Interviewer: The target is a STAS domain-containing protein from Archangiaceae, with this sequence: MLSKSFANGTRTWTAPGGELRFWRPAPYVLVLRFRGSLFDIEFARIAVMAINEVVFSCPDKVDIFHDWEAMELYTSDARAELTELGLRLVTRLNSLSVLTGSNLVEMGVTMAGIKLGGIRMFNTRADFEQAVRYAVESRGGTYMPLPPE

The starting design is an 81-residue minibinder: RFLRFLRRLEPLGPRFARLFFRFARRFRDLVDDDEKFETFPDDIIDEFAEEGFSDEDLEEFLALFTEFIRDGSADDLDEYD

Predicted structure:
Amino acid sequence: MLSKSFANGTRTWTAPGGELRFWRPAPYVLVLRFRGSLFDIEFARIAVMAINEVVFSCPDKVDIFHDWEAMELYTSDARAELTELGLRLVTRLNSLSVLTGSNLVEMGVTMAGIKLGGIRMFNTRADFEQAVRYAVESRGGTYMPLPPE
Amino acid sequence: RFLRFLRRLEPLGPRFARLFFRFARRFRDLVDDDEKFETFPDDIIDEFAEEGFSDEDLEEFLALFTEFIRDGSADDLDEYD
Repeated sequence: MLSKSFANGTRTWTAPGGELRFWRPAPYVLVLRFRGSLFDIEFARIAVMAINEVVFSCPDKVDIFHDWEAMELYTSDARAELTELGLRLVTRLNSLSVLTGSNLVEMGVTMAGIKLGGIRMFNTRADFEQAVRYAVESRGGTYMPLPPE
Repeated sequence: RFLRFLRRLEPLGPRFARLFFRFARRFRDLVDDDEKFETFPDDIIDEFAEEGFSDEDLEEFLALFTEFIRDGSADDLDEYD
């Protein structure tokens, strides 16, 4: 079911297919995490909204991190939506990173990377979180660990 | 580099290998067809289900095919029918 943002800037969207949570560990970094059985077009549109929000609010290039470790399935229109957004925002992104836990998701991300000119792929949470930490700290921020769960 | 995929396909059987080359040729031809590019993974899943392959076979295919895409070996396919 649908939920609203929390006071610490963390926002959560819940629907039958899963949960999308997103937060900004720095003004120039957005992390989005999906957990669930199906990442569909509604989740993709929420992700687009969150990414647009950080891009329009930050004058510098931004780092986008997708934690898809627990994503089981996605719809083709959801993937297309995010790929098209990446193409529209190519000059506004410093990096685009994805943590994957499944072969289906990894293939989809690999295909999207062909169109976008590069996506940083992570297969371990430790390497993914280190990349988020680096993105925050390399521009003077103080890293806070990703929310539990 | 393409040769290593042939070696990995052989123990998986001729039906698996036929599907691999069919999808590899389709992928090579997708460059200018955005709609088919977006549905390509679904097509793999559907054809594996139609052919009666197990979930384990599908997982192996997806992993191997992702390596194939990264390696850029699709351009070598014209030599293997």

Where do they meet?

Designer: The structures and binding effects described here are all computed predictions, not measurements. The site is mostly helical. Target residues L104, M107, M111 and I114 form a hydrophobic patch, accompanied by polar N103 and T110 and charged R79, E84, E106 and K115. The binder faces it mainly with helices 3 and 4. Each step is compared with the parent, the best design so far.

Interviewer: What does the binder mutation L62→N do?

Designer: It is predicted to be severely damaging. Leucine, on helix 4, rests against target N103 and L104, whereas asparagine leaves no reliable binding pose. A polar amide probably suits this partly hydrophobic spot poorly.

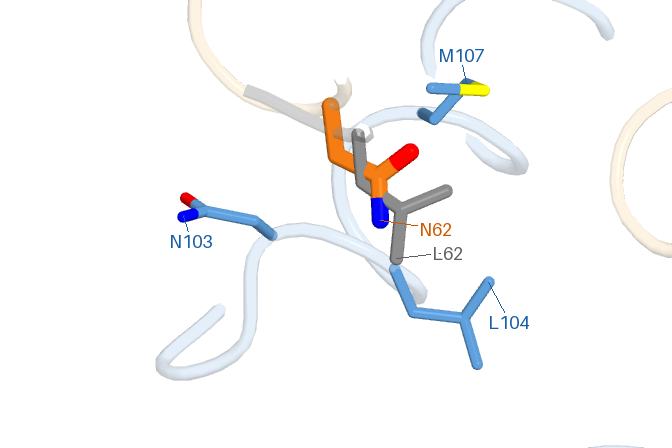
L62→N, with the old side chain in gray, the new one in orange, and target N103, L104 and M107 in blue. Dashes in these pictures mark polar contacts in a single prediction; the discussion ignores those that don't recur across predictions.

Interviewer: And I69→T, farther along that helix?

Designer: It ranks far lower. Isoleucine lies against target T110 and I114, and with threonine the binder cannot be placed confidently. Threonine keeps the branched shape, so the likely problem is lost hydrophobic surface.

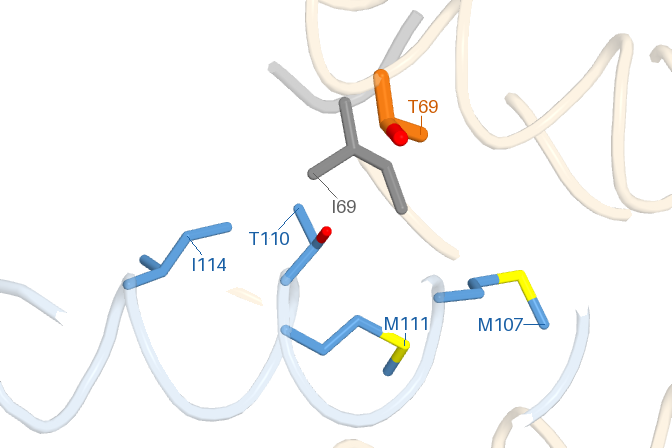
I69→T beside target M107, T110, M111 and I114.

Interviewer: How does L62→Y fare?

Designer: Predicted binding is sharply reduced. Tyrosine keeps the contacts with target N103 and L104 and adds M107, but binder I45 loses L104 and binder T66 loses M107. The large ring may crowd its neighbors away from the target.

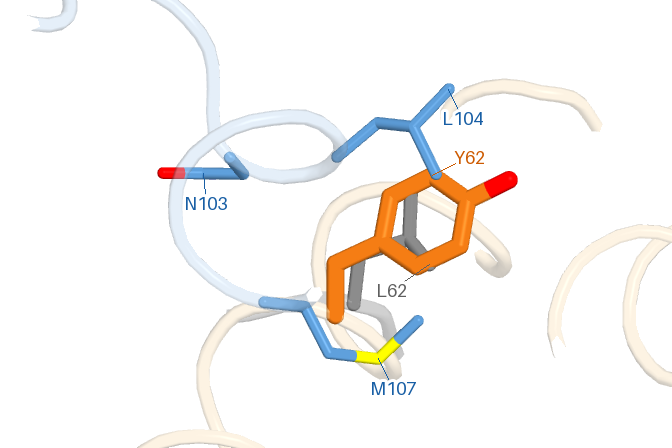
L62→Y with target N103, L104 and M107.

Interviewer: What about F37→N, on helix 3?

Designer: It is predicted to destabilize the complex greatly. Phenylalanine sits against target M111 and K115, and no convincing pose emerges with asparagine. The small amide presumably cannot cover methionine and the hydrocarbon stem of lysine as a ring can.

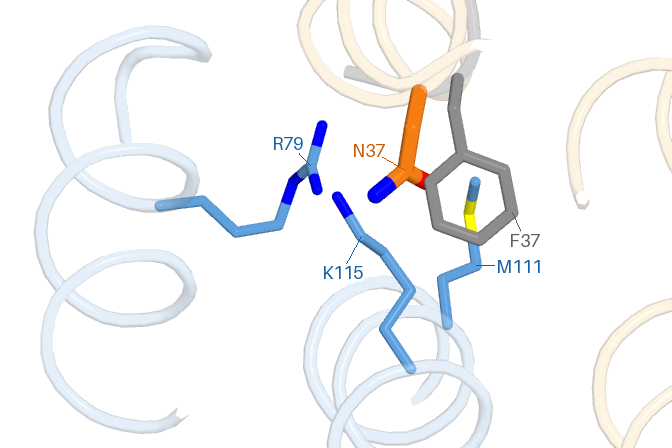
F37→N near target R79, M111 and K115.

Interviewer: What happens with D42→E?

Designer: Predicted binding is essentially unchanged. Aspartate, on helix 3, only grazes target S76, while the longer glutamate lies against it and hydrogen-bonds to its backbone. The added contact brings no clear benefit, so the starting design remains the parent.

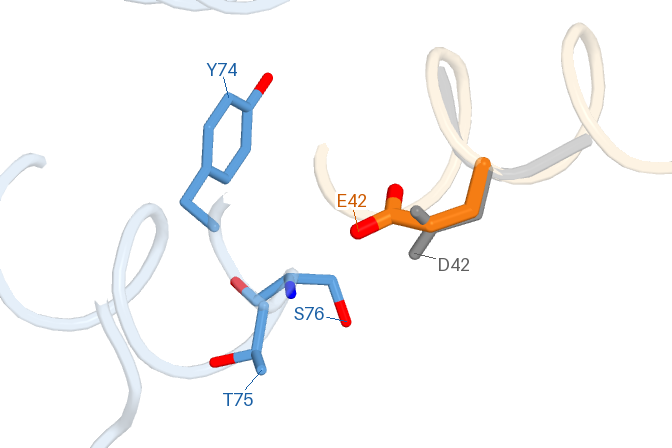
D42→E alongside target Y74, T75 and S76.

Interviewer: And L62→A?

Designer: That ranks higher. Alanine still meets target N103 and L104 and adds M107, although binder T66 loses M107. On helix 3, binder E38 and P41 now lean on target R79, and binder D42 forms a salt bridge with it. Given the asparagine and tyrosine results, a small nonpolar residue may let the helices settle better. L62→A is carried forward.

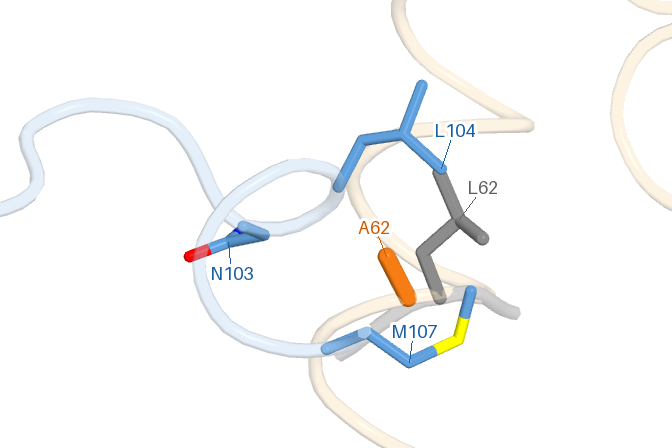
L62→A with target N103, L104 and M107.

Interviewer: What does T66→N do to this parent?

Designer: It ranks much lower. On helix 4, threonine's contact with target T110 gives way to contacts with E106 and M107 and a hydrogen bond to the N103 backbone. Despite some gains elsewhere, target K115 loses its salt bridge with binder D34 and its packing with F37, and binder E38 no longer leans on target R79. Those losses may outweigh the gains.

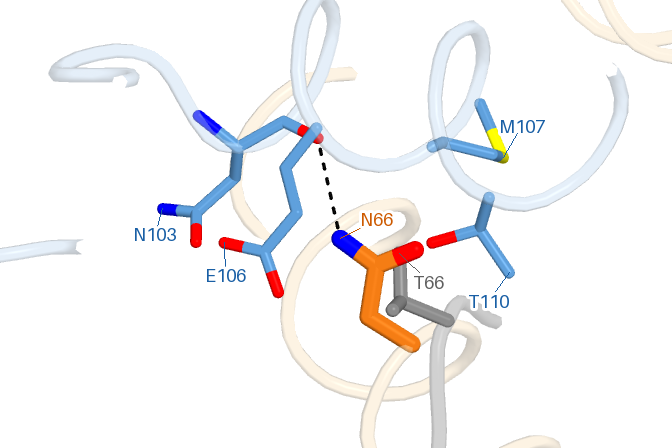
T66→N among target N103, E106, M107 and T110.

Interviewer: How about F37→Q?

Designer: The mutation is predicted to be highly damaging. Glutamine loses target M111 and only brushes K115. Binder F65 picks up M111, but that apparently cannot replace the ring at position 37.

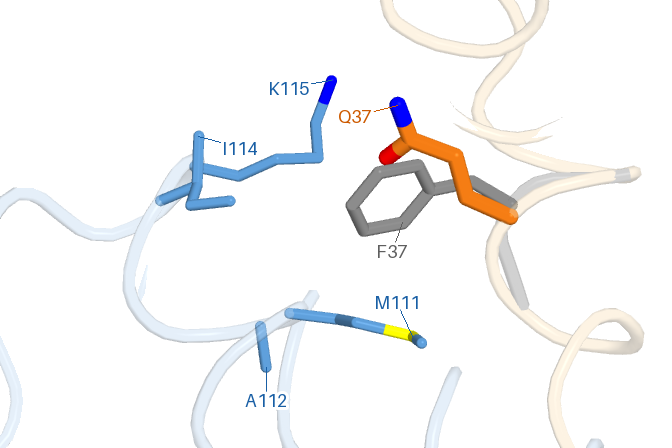
F37→Q beside target M111, A112, I114 and K115.

Interviewer: Where does I69→S rank?

Designer: Far lower than the parent. Isoleucine's packing against target T110 and I114 gives way to an uncertain pose. As with threonine, a smaller, hydroxyl-bearing residue seems a poor partner for this surface.

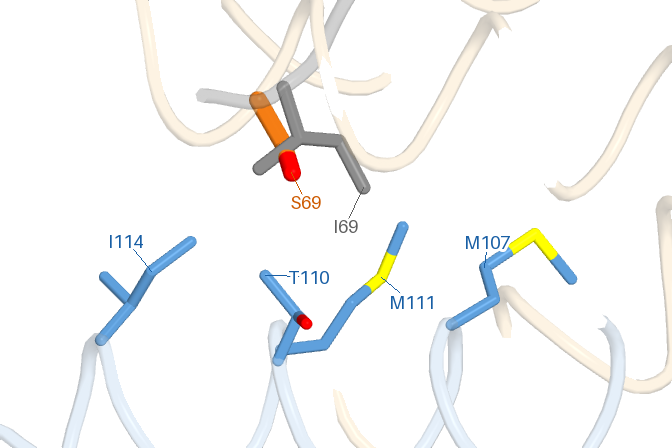
I69→S near target M107, T110, M111 and I114.

Interviewer: What about E38→Y, on helix 3?

Designer: Predicted binding is improved. Tyrosine retains the backbone hydrogen bond to target R79 and the packing against R79 and A80. It also reaches T83 and K115 and hydrogen-bonds to E84. Binder I45 gains target L73, while binder D34 comes near the like-charged target E84. The broad ring and its hydroxyl plausibly outweigh that repulsion. E38→Y joins L62→A in the parent.

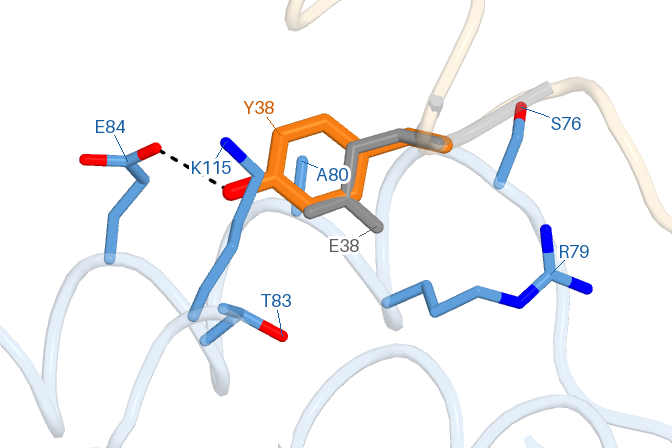
E38→Y with target S76, R79, A80, T83, E84 and K115.

Interviewer: And E59→D, on helix 4?

Designer: This step is predicted to destabilize the complex severely. Glutamate hydrogen-bonds with target N103, partly through its own backbone, but aspartate yields no dependable pose. The shorter side chain may hold its charge in an unfavorable place.

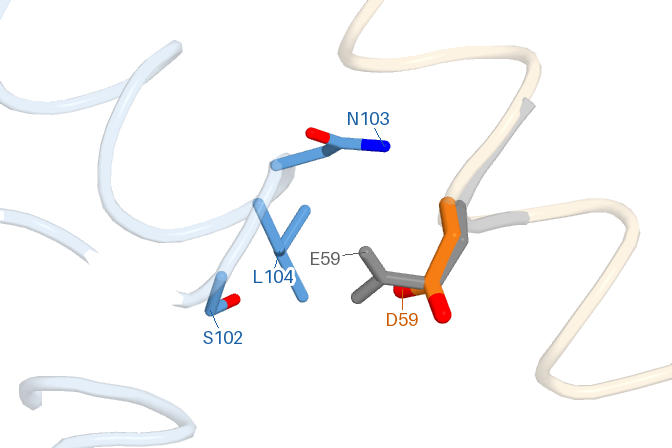
E59→D laid onto the parent's pose, with target S102, N103 and L104.

Interviewer: How does T66→N fare with Y38 present?

Designer: It again ranks far lower. Threonine here touches target E106 and T110, and with asparagine the binder's placement becomes uncertain. The same result in both parents suggests that threonine's compact, branched shape matters.

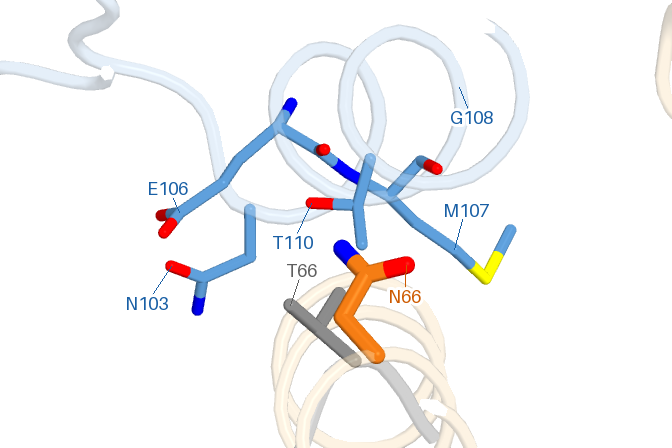
T66→N laid onto the parent's pose, with target N103, E106, M107 and T110.

Interviewer: What comes of Y38→A?

Designer: Predicted binding is reduced. Alanine keeps the backbone hydrogen bond to target R79 and the contact with A80, but gives up packing against R79, T83 and K115 and the bond to E84. Binder I45 also loses target L73. A new backbone hydrogen bond from binder V31 to target K115, and separation of binder D34 from target E84, apparently fail to compensate. Tyrosine stays.

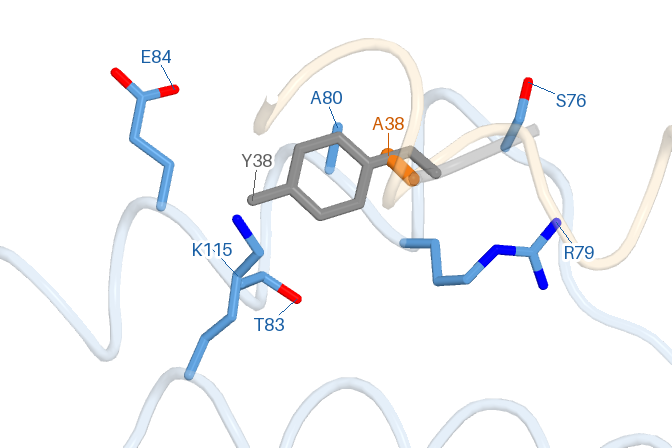
Y38→A with target S76, R79, A80, T83, E84 and K115.

Interviewer: And F37→H?

Designer: It is predicted to be very damaging. Where phenylalanine covers target M111 and K115, histidine gives no trustworthy pose. A ring alone seems insufficient when it is smaller and more polar.

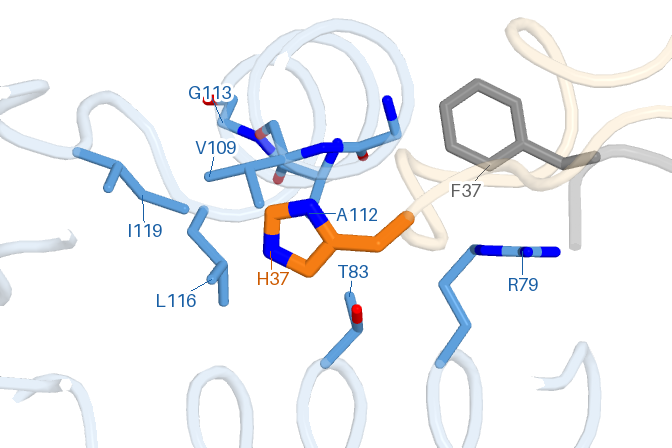
F37→H laid onto the parent's pose, with target residues including R79, T83, A112 and L116.

Interviewer: What does E59→N do?

Designer: It is predicted to be tolerated, ranking about level with the parent. Its own backbone still hydrogen-bonds to target N103, although the bond to N103's backbone disappears, as does binder A63's contact with that residue. Asparagine is about as short as aspartate, which suggests that aspartate's problem is charge on a short side chain. The parent keeps glutamate.

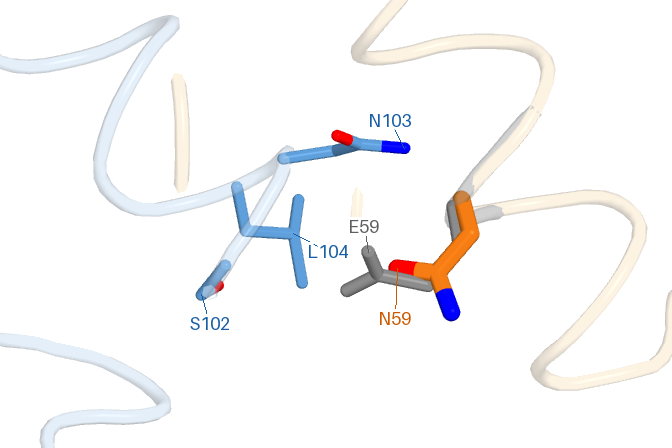
E59→N beside target S102, N103 and L104.

Interviewer: How about A63→S, on the same helix?

Designer: Predicted binding stays about the same. Serine rests against target N103 as alanine does, so there appears to be room for a hydroxyl. Alanine is retained.

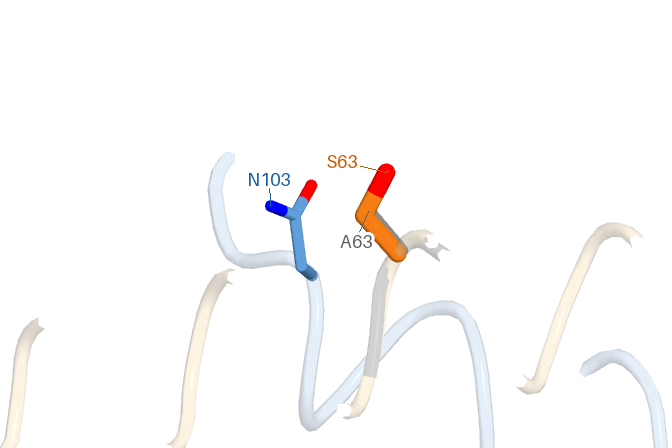
A63→S next to target N103.

Interviewer: And A63→Q?

Designer: It ranks much lower. Glutamine hardly meets target N103, and the binder shifts. Binder Y38 loses target K115, and binder E59 loses its hydrogen bond to the N103 backbone. The longer side chain probably cannot fit where alanine and serine do.

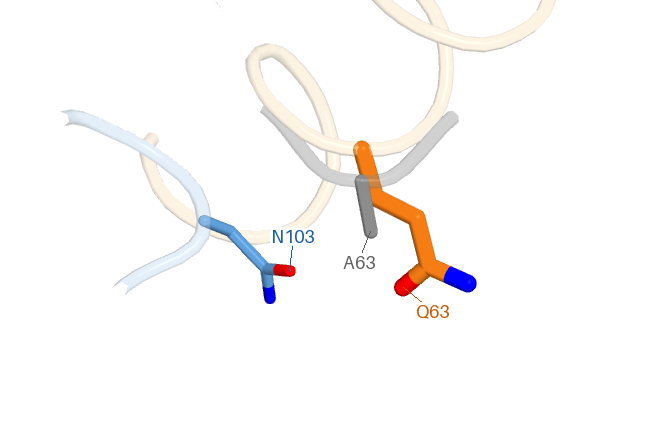
A63→Q next to target N103.

Interviewer: Which design comes out best overall?

Designer: L62→A/E38→Y ranks far higher than the start and has a confidently predicted interface. Its sequence is: RFLRFLRRLEPLGPRFARLFFRFARRFRDLVDDDEKFYTFPDDIIDEFAEEGFSDEDLEEFAALFTEFIRDGSADDLDEYD

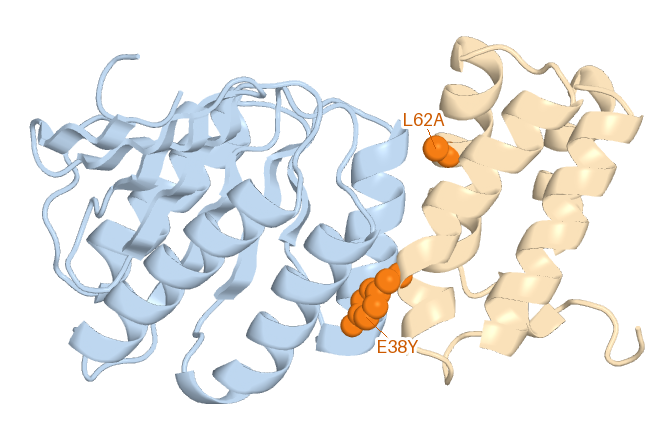
The whole final complex, with the target in pale blue, the binder in pale orange and the side chains of L62→A/E38→Y as orange spheres.

Interviewer: So what does this target want from a binder?

Designer: The predictions favor hydrophobic cover for target L104, M107, M111 and I114. On the binder, that means phenylalanine at 37 and isoleucine at 69, where every more polar replacement tried ranks far lower. Binder F27, F40, P41, I44, I45 and F65 complete that cover, while D34 and R70 form salt bridges with target K115 and E106, respectively, though no mutation tests these positions.

Near target N103, the predictions favor small binder side chains: alanine at 62, and alanine or serine at 63. Position 59 accepts glutamate or asparagine, and 66 does better with threonine than asparagine. Bulk is favored at 38, where tyrosine spans target R79, T83 and K115 and hydrogen-bonds to E84. Position 42 takes either acidic residue, at least in the starting design.

For predicted binding, the things to avoid are polar replacements at 37 and 69, asparagine at 62 or 66, aspartate at 59, trimming 38 to alanine, and large side chains at 62 or 63.